The target is an isochorismatase-like domain-containing protein, or possibly one domain of it, and the binder is a nanobody.

Target sequence: MNKGLIVLDVQYGLTSLRDVTVPIAKIQSVITIFEKMNWPIVFTKHLDQVNEESSLYYEKSANLEIVVDTGEHPILEKSKPSAFSNTELKKWLLDHQIEHVFIVGFNMEYCCLFTAINAEHEGFKVTLIEDAAGTVNTAETYEMKGLDIQDFIGSILNWSGCIEVLYMNEFKEQYT

Starting nanobody: EVQLVESGGGLVQAGGSLRLSCVASGILEIDKFHAWYRQPPGNERDWVATIFSDLTPYADSVKGRFTVSRDNAKNTLYLQMNSLEPEDTATYYCWDVKNDIWGQGTLVTVSS

Predicted complex (target, then binder):
Amino acid sequence: MNKGLIVLDVQYGLTSLRDVTVPIAKIQSVITIFEKMNWPIVFTKHLDQVNEESSLYYEKSANLEIVVDTGEHPILEKSKPSAFSNTELKKWLLDHQIEHVFIVGFNMEYCCLFTAINAEHEGFKVTLIEDAAGTVNTAETYEMKGLDIQDFIGSILNWSGCIEVLYMNEFKEQYT
Amino acid sequence: EVQLVESGGGLVQAGGSLRLSCVASGILEIDKFHAWYRQPPGNERDWVATIFSDLTPYADSVKGRFTVSRDNAKNTLYLQMNSLEPEDTATYYCWDVKNDIWGQGTLVTVSS
Repeated sequence: MNKGLIVLDVQYGLTSLRDVTVPIAKIQSVITIFEKMNWPIVFTKHLDQVNEESSLYYEKSANLEIVVDTGEHPILEKSKPSAFSNTELKKWLLDHQIEHVFIVGFNMEYCCLFTAINAEHEGFKVTLIEDAAGTVNTAETYEMKGLDIQDFIGSILNWSGCIEVLYMNEFKEQYT
Repeated sequence: EVQLVESGGGLVQAGGSLRLSCVASGILEIDKFHAWYRQPPGNERDWVATIFSDLTPYADSVKGRFTVSRDNAKNTLYLQMNSLEPEDTATYYCWDVKNDIWGQGTLVTVSS
């Protein structure tokens, strides 16, 4: 099954809001594996075109920079949560004959969630690598005292039976 | 032997400065993905700064006072700490994030 990686929104404007060192380390490890296996990789760059107070507002050019090495891999821009809002994504996936989409990046409960659901709807097999999906948000962000965002979102996706949710070490064991 | 070794800690008065060093040995290269963390006495480790290629985000509590720099010829990462406060008292750790290697730490004590 041909595999492709979508690396969502690993941008300075998100990473400067809180410590996201560990998920970015995991993201870099996944990128390295896909490069060694010669499996296709695409990056997304989120640009908010409306909310001037967003850390990713399109005029805040330094904040928009992707903080991992993108090499020669394509970079697609988007302004909506799902990366499929950029029609070039599906085209790129089909052109590379990708059947199995792997998702890493930020935020797990937002762009990762919406993109994973969209990819499954488009007919792809979908794996979210849970510890390589981070968030800059907290329970306070959502006014939900005691919320563990990653545990909740990972549980919903896993219980769906439609989207595979793995830790990095499970991904390595199962697919490499 | 593959190690990270921090040094430069010590006792300093509030308002003072220290420069910490993190020296990589063996096959480790400092110009890779690295971070500084600190552990106050009796507390969990706190993030200080992360070095991504050309960008270095800092924790809000140290912005404008702490600066990371590198000397690739010496394979050394530096943490320049200025305007030190008693709340900066901690053991400071260098972390090679890519290889998941921590140094032993160096103690910084800031007295009032």

The target site spans helical residues from Tyr12 to Ser29, loop residues Arg18 and Asp19, and a loop from Glu65 to Asp69. Both chains are numbered sequentially, without an antibody numbering scheme. Every structure and ranking here is computed, and none is measured. Each round mutates the reference, the best design so far, which is initially the starting nanobody.

## Round 1

Problem: How does the nanobody fare with L55F/V97A?

Solution: It ranks far lower. In the reference, CDR2 Leu55 packs against target Tyr12, and CDR3 Val97 against Thr21 and Ala25. The variant has no reliable pose, so contacts cannot show whether the added ring or the shortened side chain matters.

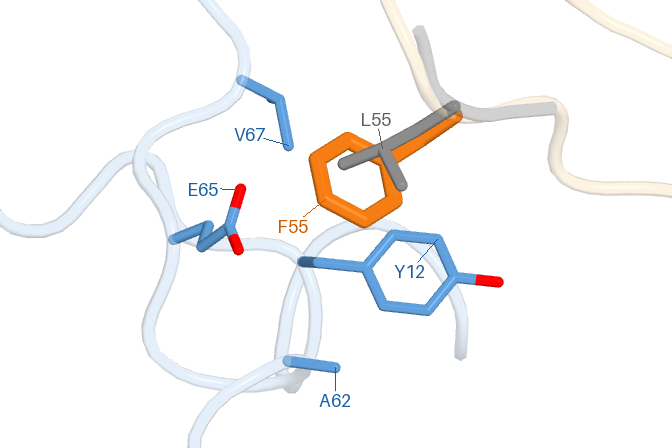
L55F near target Tyr12, Glu65 and Val67, with the old side chain gray, the new one orange and target residues blue. Each close-up shows one of several predicted models, with close polar atoms joined by dashes; only those that persist from model to model count as bonds in the text.

## Round 2

Problem: What follows from T50S/F52I, both in CDR2?

Solution: The ranking falls sharply, and the binder's placement becomes uncertain. Reference Thr50 both hydrogen-bonds to and packs against target Thr21, while Phe52 covers Ile24 and Val67. Both mutations remove nonpolar surface, but their effects cannot be separated.

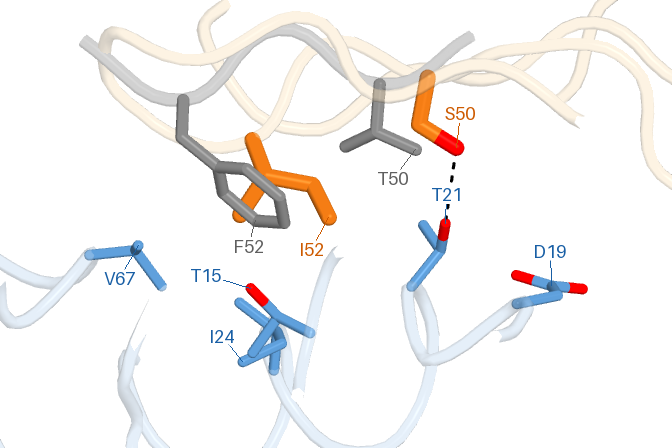
T50S/F52I with target Thr21, Ile24 and Val67.

## Round 3

Problem: Where does K32T/F52V rank?

Solution: Far lower, again without a dependable pose. CDR1 Lys32 has no consistent target contact in the reference, whereas Phe52 lies on Ile24 and Val67. That alone is not enough to blame valine.

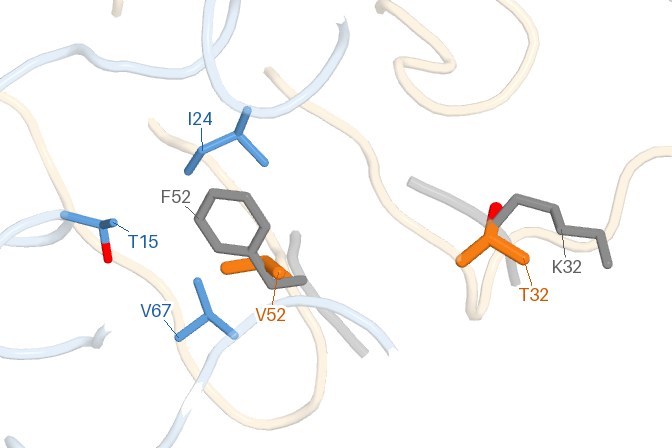
K32T/F52V with target Thr15, Ile24 and Val67.

## Round 4

Problem: What happens with F33T/F52L?

Solution: The variant ranks lower. CDR1 Phe33 covers target Thr21, Ile24 and Ala25, but the smaller, polar threonine reaches only Ala25. Leu52 preserves the Ile24 and Val67 contacts, and binder Leu55 gains Val67. Thinner coverage of the helix may explain the drop.

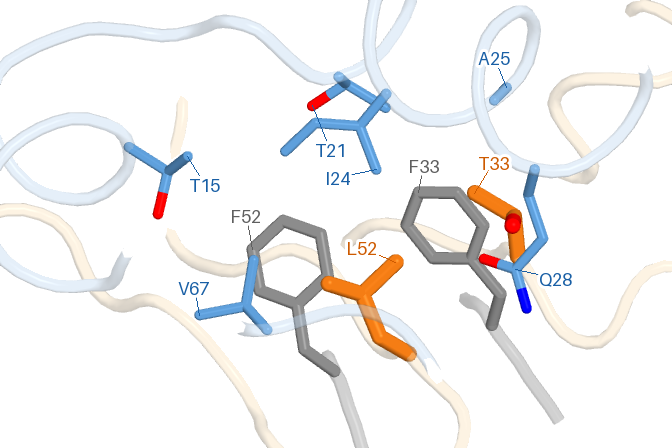
F33T/F52L with target Thr21, Ile24, Ala25 and Val67.

## Round 5

Problem: How does F33V/F52V/T56A compare?

Solution: It ranks far higher and becomes the reference. Val33 keeps target Ile24 and Ala25, trading Thr21 for Gln28. Val52 keeps Ile24 and Val67 and adds Val68. In CDR2, Ala56 grazes Tyr12, where threonine had no stable contact. Elsewhere, binder Lys32 gains Gln28, Leu55 shifts from Tyr12 to Val67, and Trp95 loses Thr21.

Replacing both rings with compact hydrophobic groups may let the surfaces settle together. F52V also appears in round 3, so its value seems to depend on its partners.

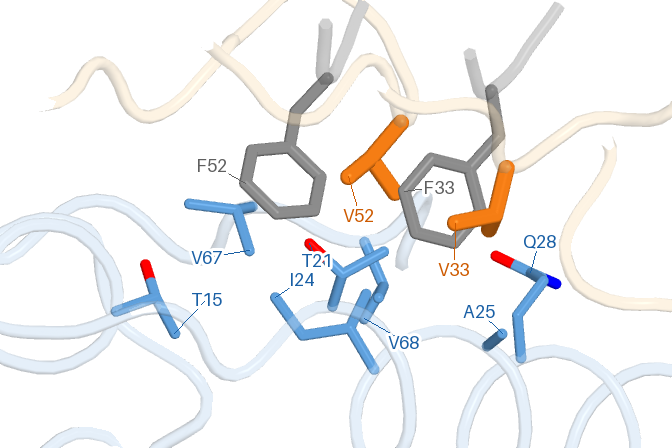
F33V/F52V with target Ile24, Ala25, Gln28, Val67 and Val68.

## Round 6

Problem: What does V33M/T50Q do?

Solution: It ranks far lower, and no trustworthy pose emerges. Val33 sits against target Ile24, Ala25 and Gln28, and Thr50 against Thr21. Longer side chains might crowd this helix, though there are no contacts to confirm it.

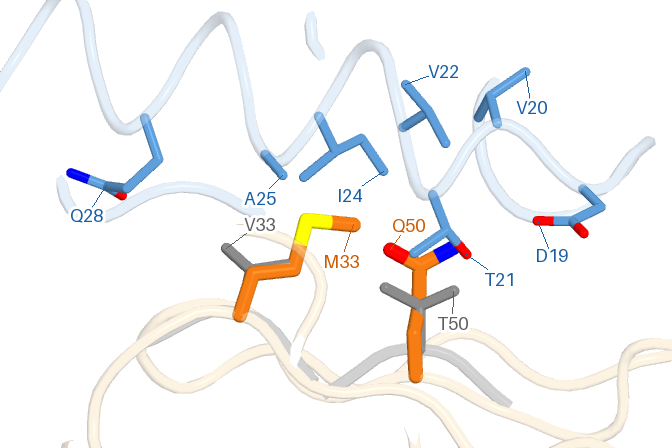
V33M/T50Q laid onto the reference pose, with target Thr21, Ile24, Ala25 and Gln28.

## Round 7

Problem: How does the CDR3 pair V97A/K98I fare?

Solution: It ranks higher and is carried forward. Ala97 only brushes target Thr21 and Ala25, where valine packed. Ile98, replacing a lysine with no lasting contact, settles on Ala25 and Gln28, and binder Trp95 regains Thr21. The new hydrophobic contact plausibly outweighs what position 97 gives up.

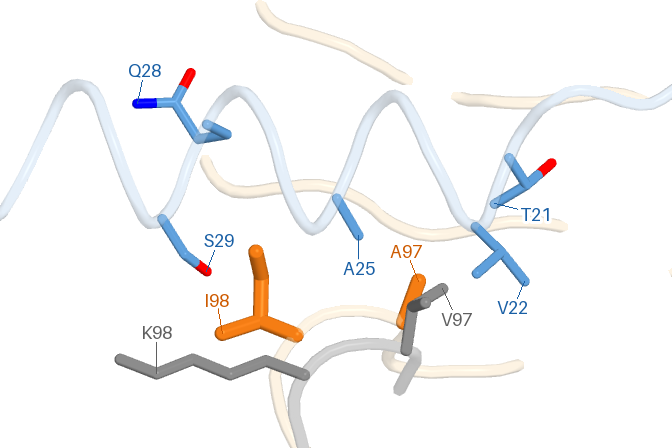
V97A/K98I with target Thr21, Ala25 and Gln28.

## Round 8

Problem: What is the effect of T50N/L55M?

Solution: A lower ranking. Asn50 retains the hydrogen bond to target Thr21 but loses threonine's packing there. Met55 keeps Val67 and adds Tyr12. A hydrogen bond alone may therefore be insufficient at position 50, although methionine could also contribute.

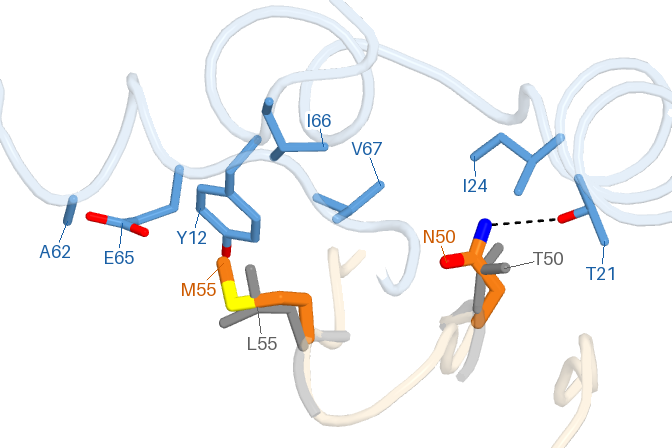
T50N/L55M with target Tyr12, Thr21 and Val67.

## Round 9

Problem: Where does T50S/L55Y land?

Solution: It ranks far lower. Ser50 keeps both kinds of contact with target Thr21. Tyr55 adds packing on Tyr12 and Thr15 to the Val67 contact, and hydrogen-bonds to Thr15 and the backbone of Thr15 and Ser16. However, binder Val33 loses Ile24 and Gln28, and Tyr37 stops packing on Asp19. The local gains may come at the cost of fit elsewhere.

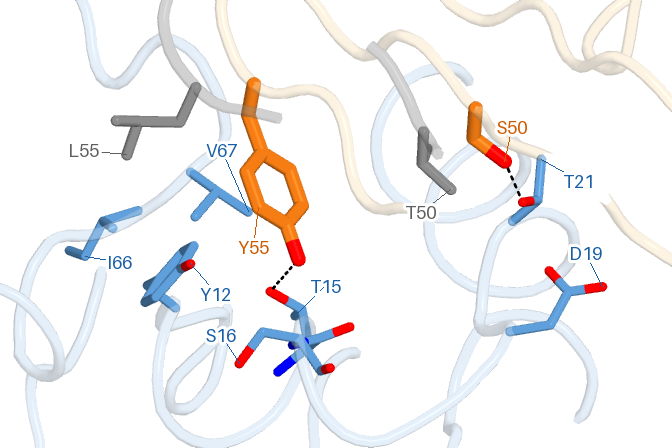
T50S/L55Y with target Tyr12, Thr15, Ser16, Thr21 and Val67.

## Round 10

Problem: What comes of S53G/P57I in CDR2?

Solution: The ranking is essentially unchanged, and the reference stays. Gly53 gives up serine's faint contact with target Val67, Val68 and Asp69. Ile57 covers Tyr12, Thr15 and Ser16 just as proline does, suggesting that neither original side chain is essential.

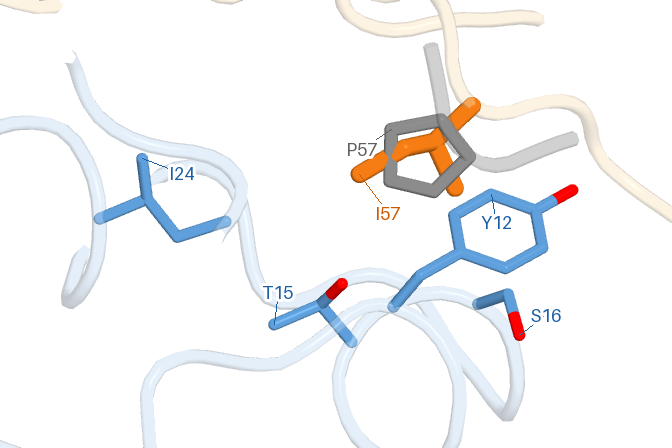
P57I with target Tyr12, Thr15 and Ser16.

## Round 11

Problem: How does T50Q/I98Q rank?

Solution: Far lower. Gln50 hydrogen-bonds to target Thr21 but no longer packs on it. Gln98 keeps Ala25, loses Gln28 and forms a hydrogen bond to Ser29. Polar groups already bond well with water, so the new bond may not repay the lost packing.

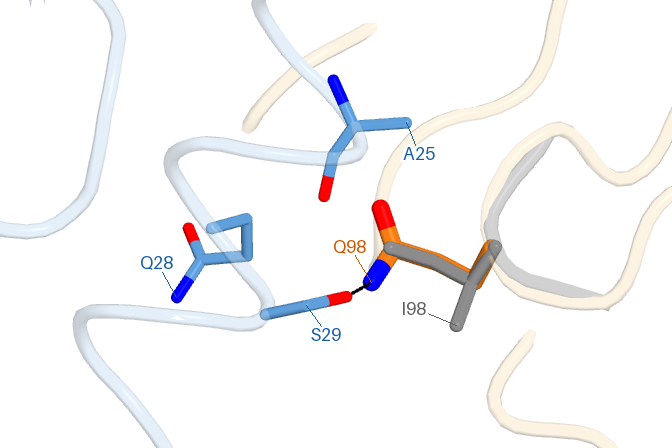
I98Q with target Ala25, Gln28 and Ser29.

## Round 12

Problem: What results from K32Q/T50D/P57L?

Solution: The design ranks far lower and cannot be placed reliably. In the reference, Lys32 has no persistent contact, Thr50 engages target Thr21, and Pro57 lies on Tyr12, Thr15 and Ser16. Asp50 might be repelled by nearby target Asp19, but the cause remains unresolved.

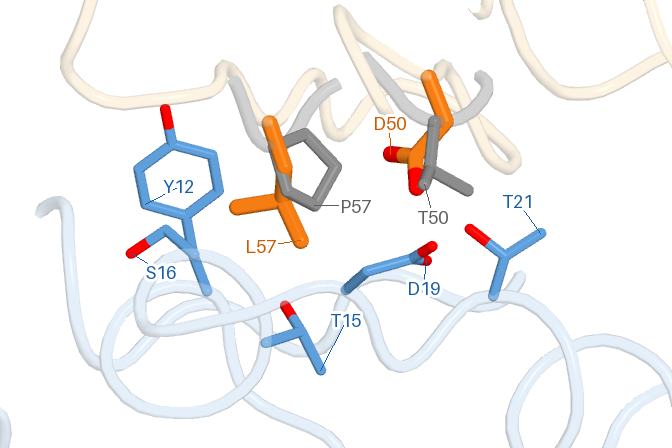
T50D/P57L laid onto the reference pose, with target Tyr12, Ser16, Asp19 and Thr21.

## Round 13

Problem: How does the nanobody respond to V33F/S53M/P57Y?

Solution: Its ranking drops steeply. Phe33 retains target Ala25 and Gln28 but loses Ile24. Met53, like serine, makes only glancing contacts, now with Gln28 and Asp69. Tyr57 adds Val67 to proline's contacts, while binder Val52 loses Val68. The combined bulk may hinder a close fit.

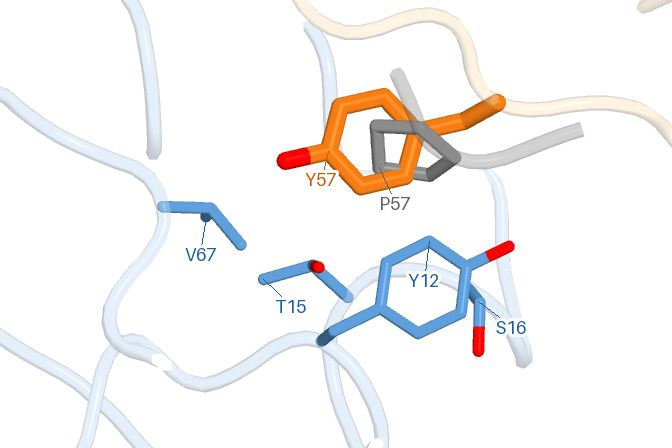
P57Y with target Tyr12, Thr15, Ser16 and Val67.

## Round 14

Problem: What does L55F/P57S bring?

Solution: It ranks higher and takes over as the reference. Phe55 extends leucine's contact with target Val67 to Tyr12 and Glu65. Ser57 keeps only Ser16, and the backbone of binder Ala56 gains a hydrogen bond to Tyr12. Val33 loses Gln28, and Val52 loses Val68.

Removing proline may let the loop accommodate the ring. Both L55F and V97A, which rank far lower together in round 1, are now present, a sign that context matters.

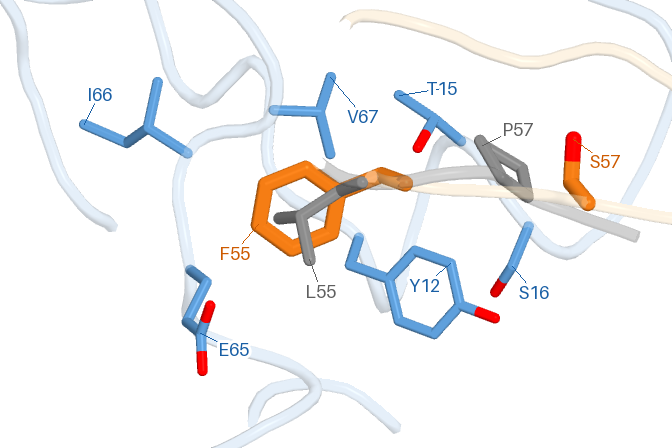
L55F/P57S with target Tyr12, Ser16, Glu65 and Val67.

## Round 15

Problem: How does A56G/A97F compare?

Solution: It ranks far lower. Gly56 preserves the backbone hydrogen bond to target Tyr12. Phe97 packs on Ala25 and Lys26, where alanine only skimmed Thr21 and Ala25, but binder Val33 loses Ile24 and Ile98 loses Gln28. The ring may wedge these neighbors away, and glycine may loosen CDR2.

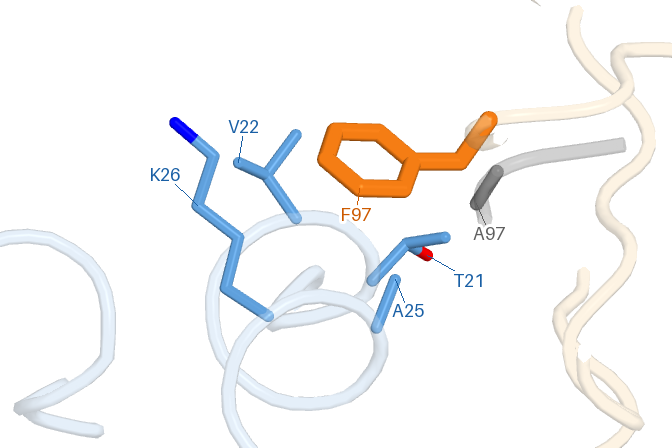
A97F with target Thr21, Ala25 and Lys26.

## What the predictions favor

The best design comes from round 14 and carries F33V/F52V/L55F/T56A/P57S/V97A/K98I. It ranks far higher than the start, with a confidently predicted interface.

Final nanobody: EVQLVESGGGLVQAGGSLRLSCVASGILEIDKVHAWYRQPPGNERDWVATIVSDFASYADSVKGRFTVSRDNAKNTLYLQMNSLEPEDTATYYCWDAINDIWGQGTLVTVSS

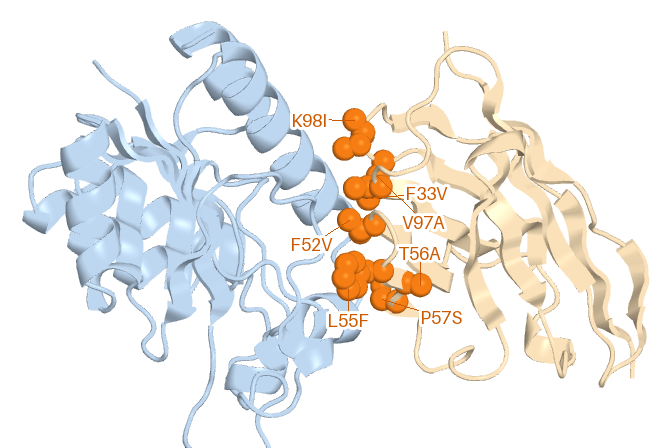
The final complex, with the target pale blue, the binder pale orange and side chains that differ from the start as orange spheres.

The predictions favor compact hydrophobic side chains along the target's central helix: binder Val33 on Ile24 and Ala25, Val52 between Ile24 and Val67, and Ile98 on Ala25 and Gln28, with a small residue at 97. In that setting, Phe55 spans target Tyr12, Glu65 and Val67, supported by the Ala56 backbone bond to Tyr12 and by Ser57 on Ser16.

Binder Thr50 offers target Thr21 both a hydrogen bond and packing, and every variant replacing it ranks lower, though always alongside other mutations. Framework Tyr37 hydrogen-bonds to target Asp19, framework Trp47 rests on Arg18 and Asp19, and Trp95 covers Thr21 and Val22. These three are never mutated, so their importance is inferred from contacts.

The predictions disfavor combinations that put bulk at 33 or 97, replace Ile98 with a polar residue, or add hydrogen bonds at the expense of helix packing. Since no mutation is tested alone, these preferences are best applied together.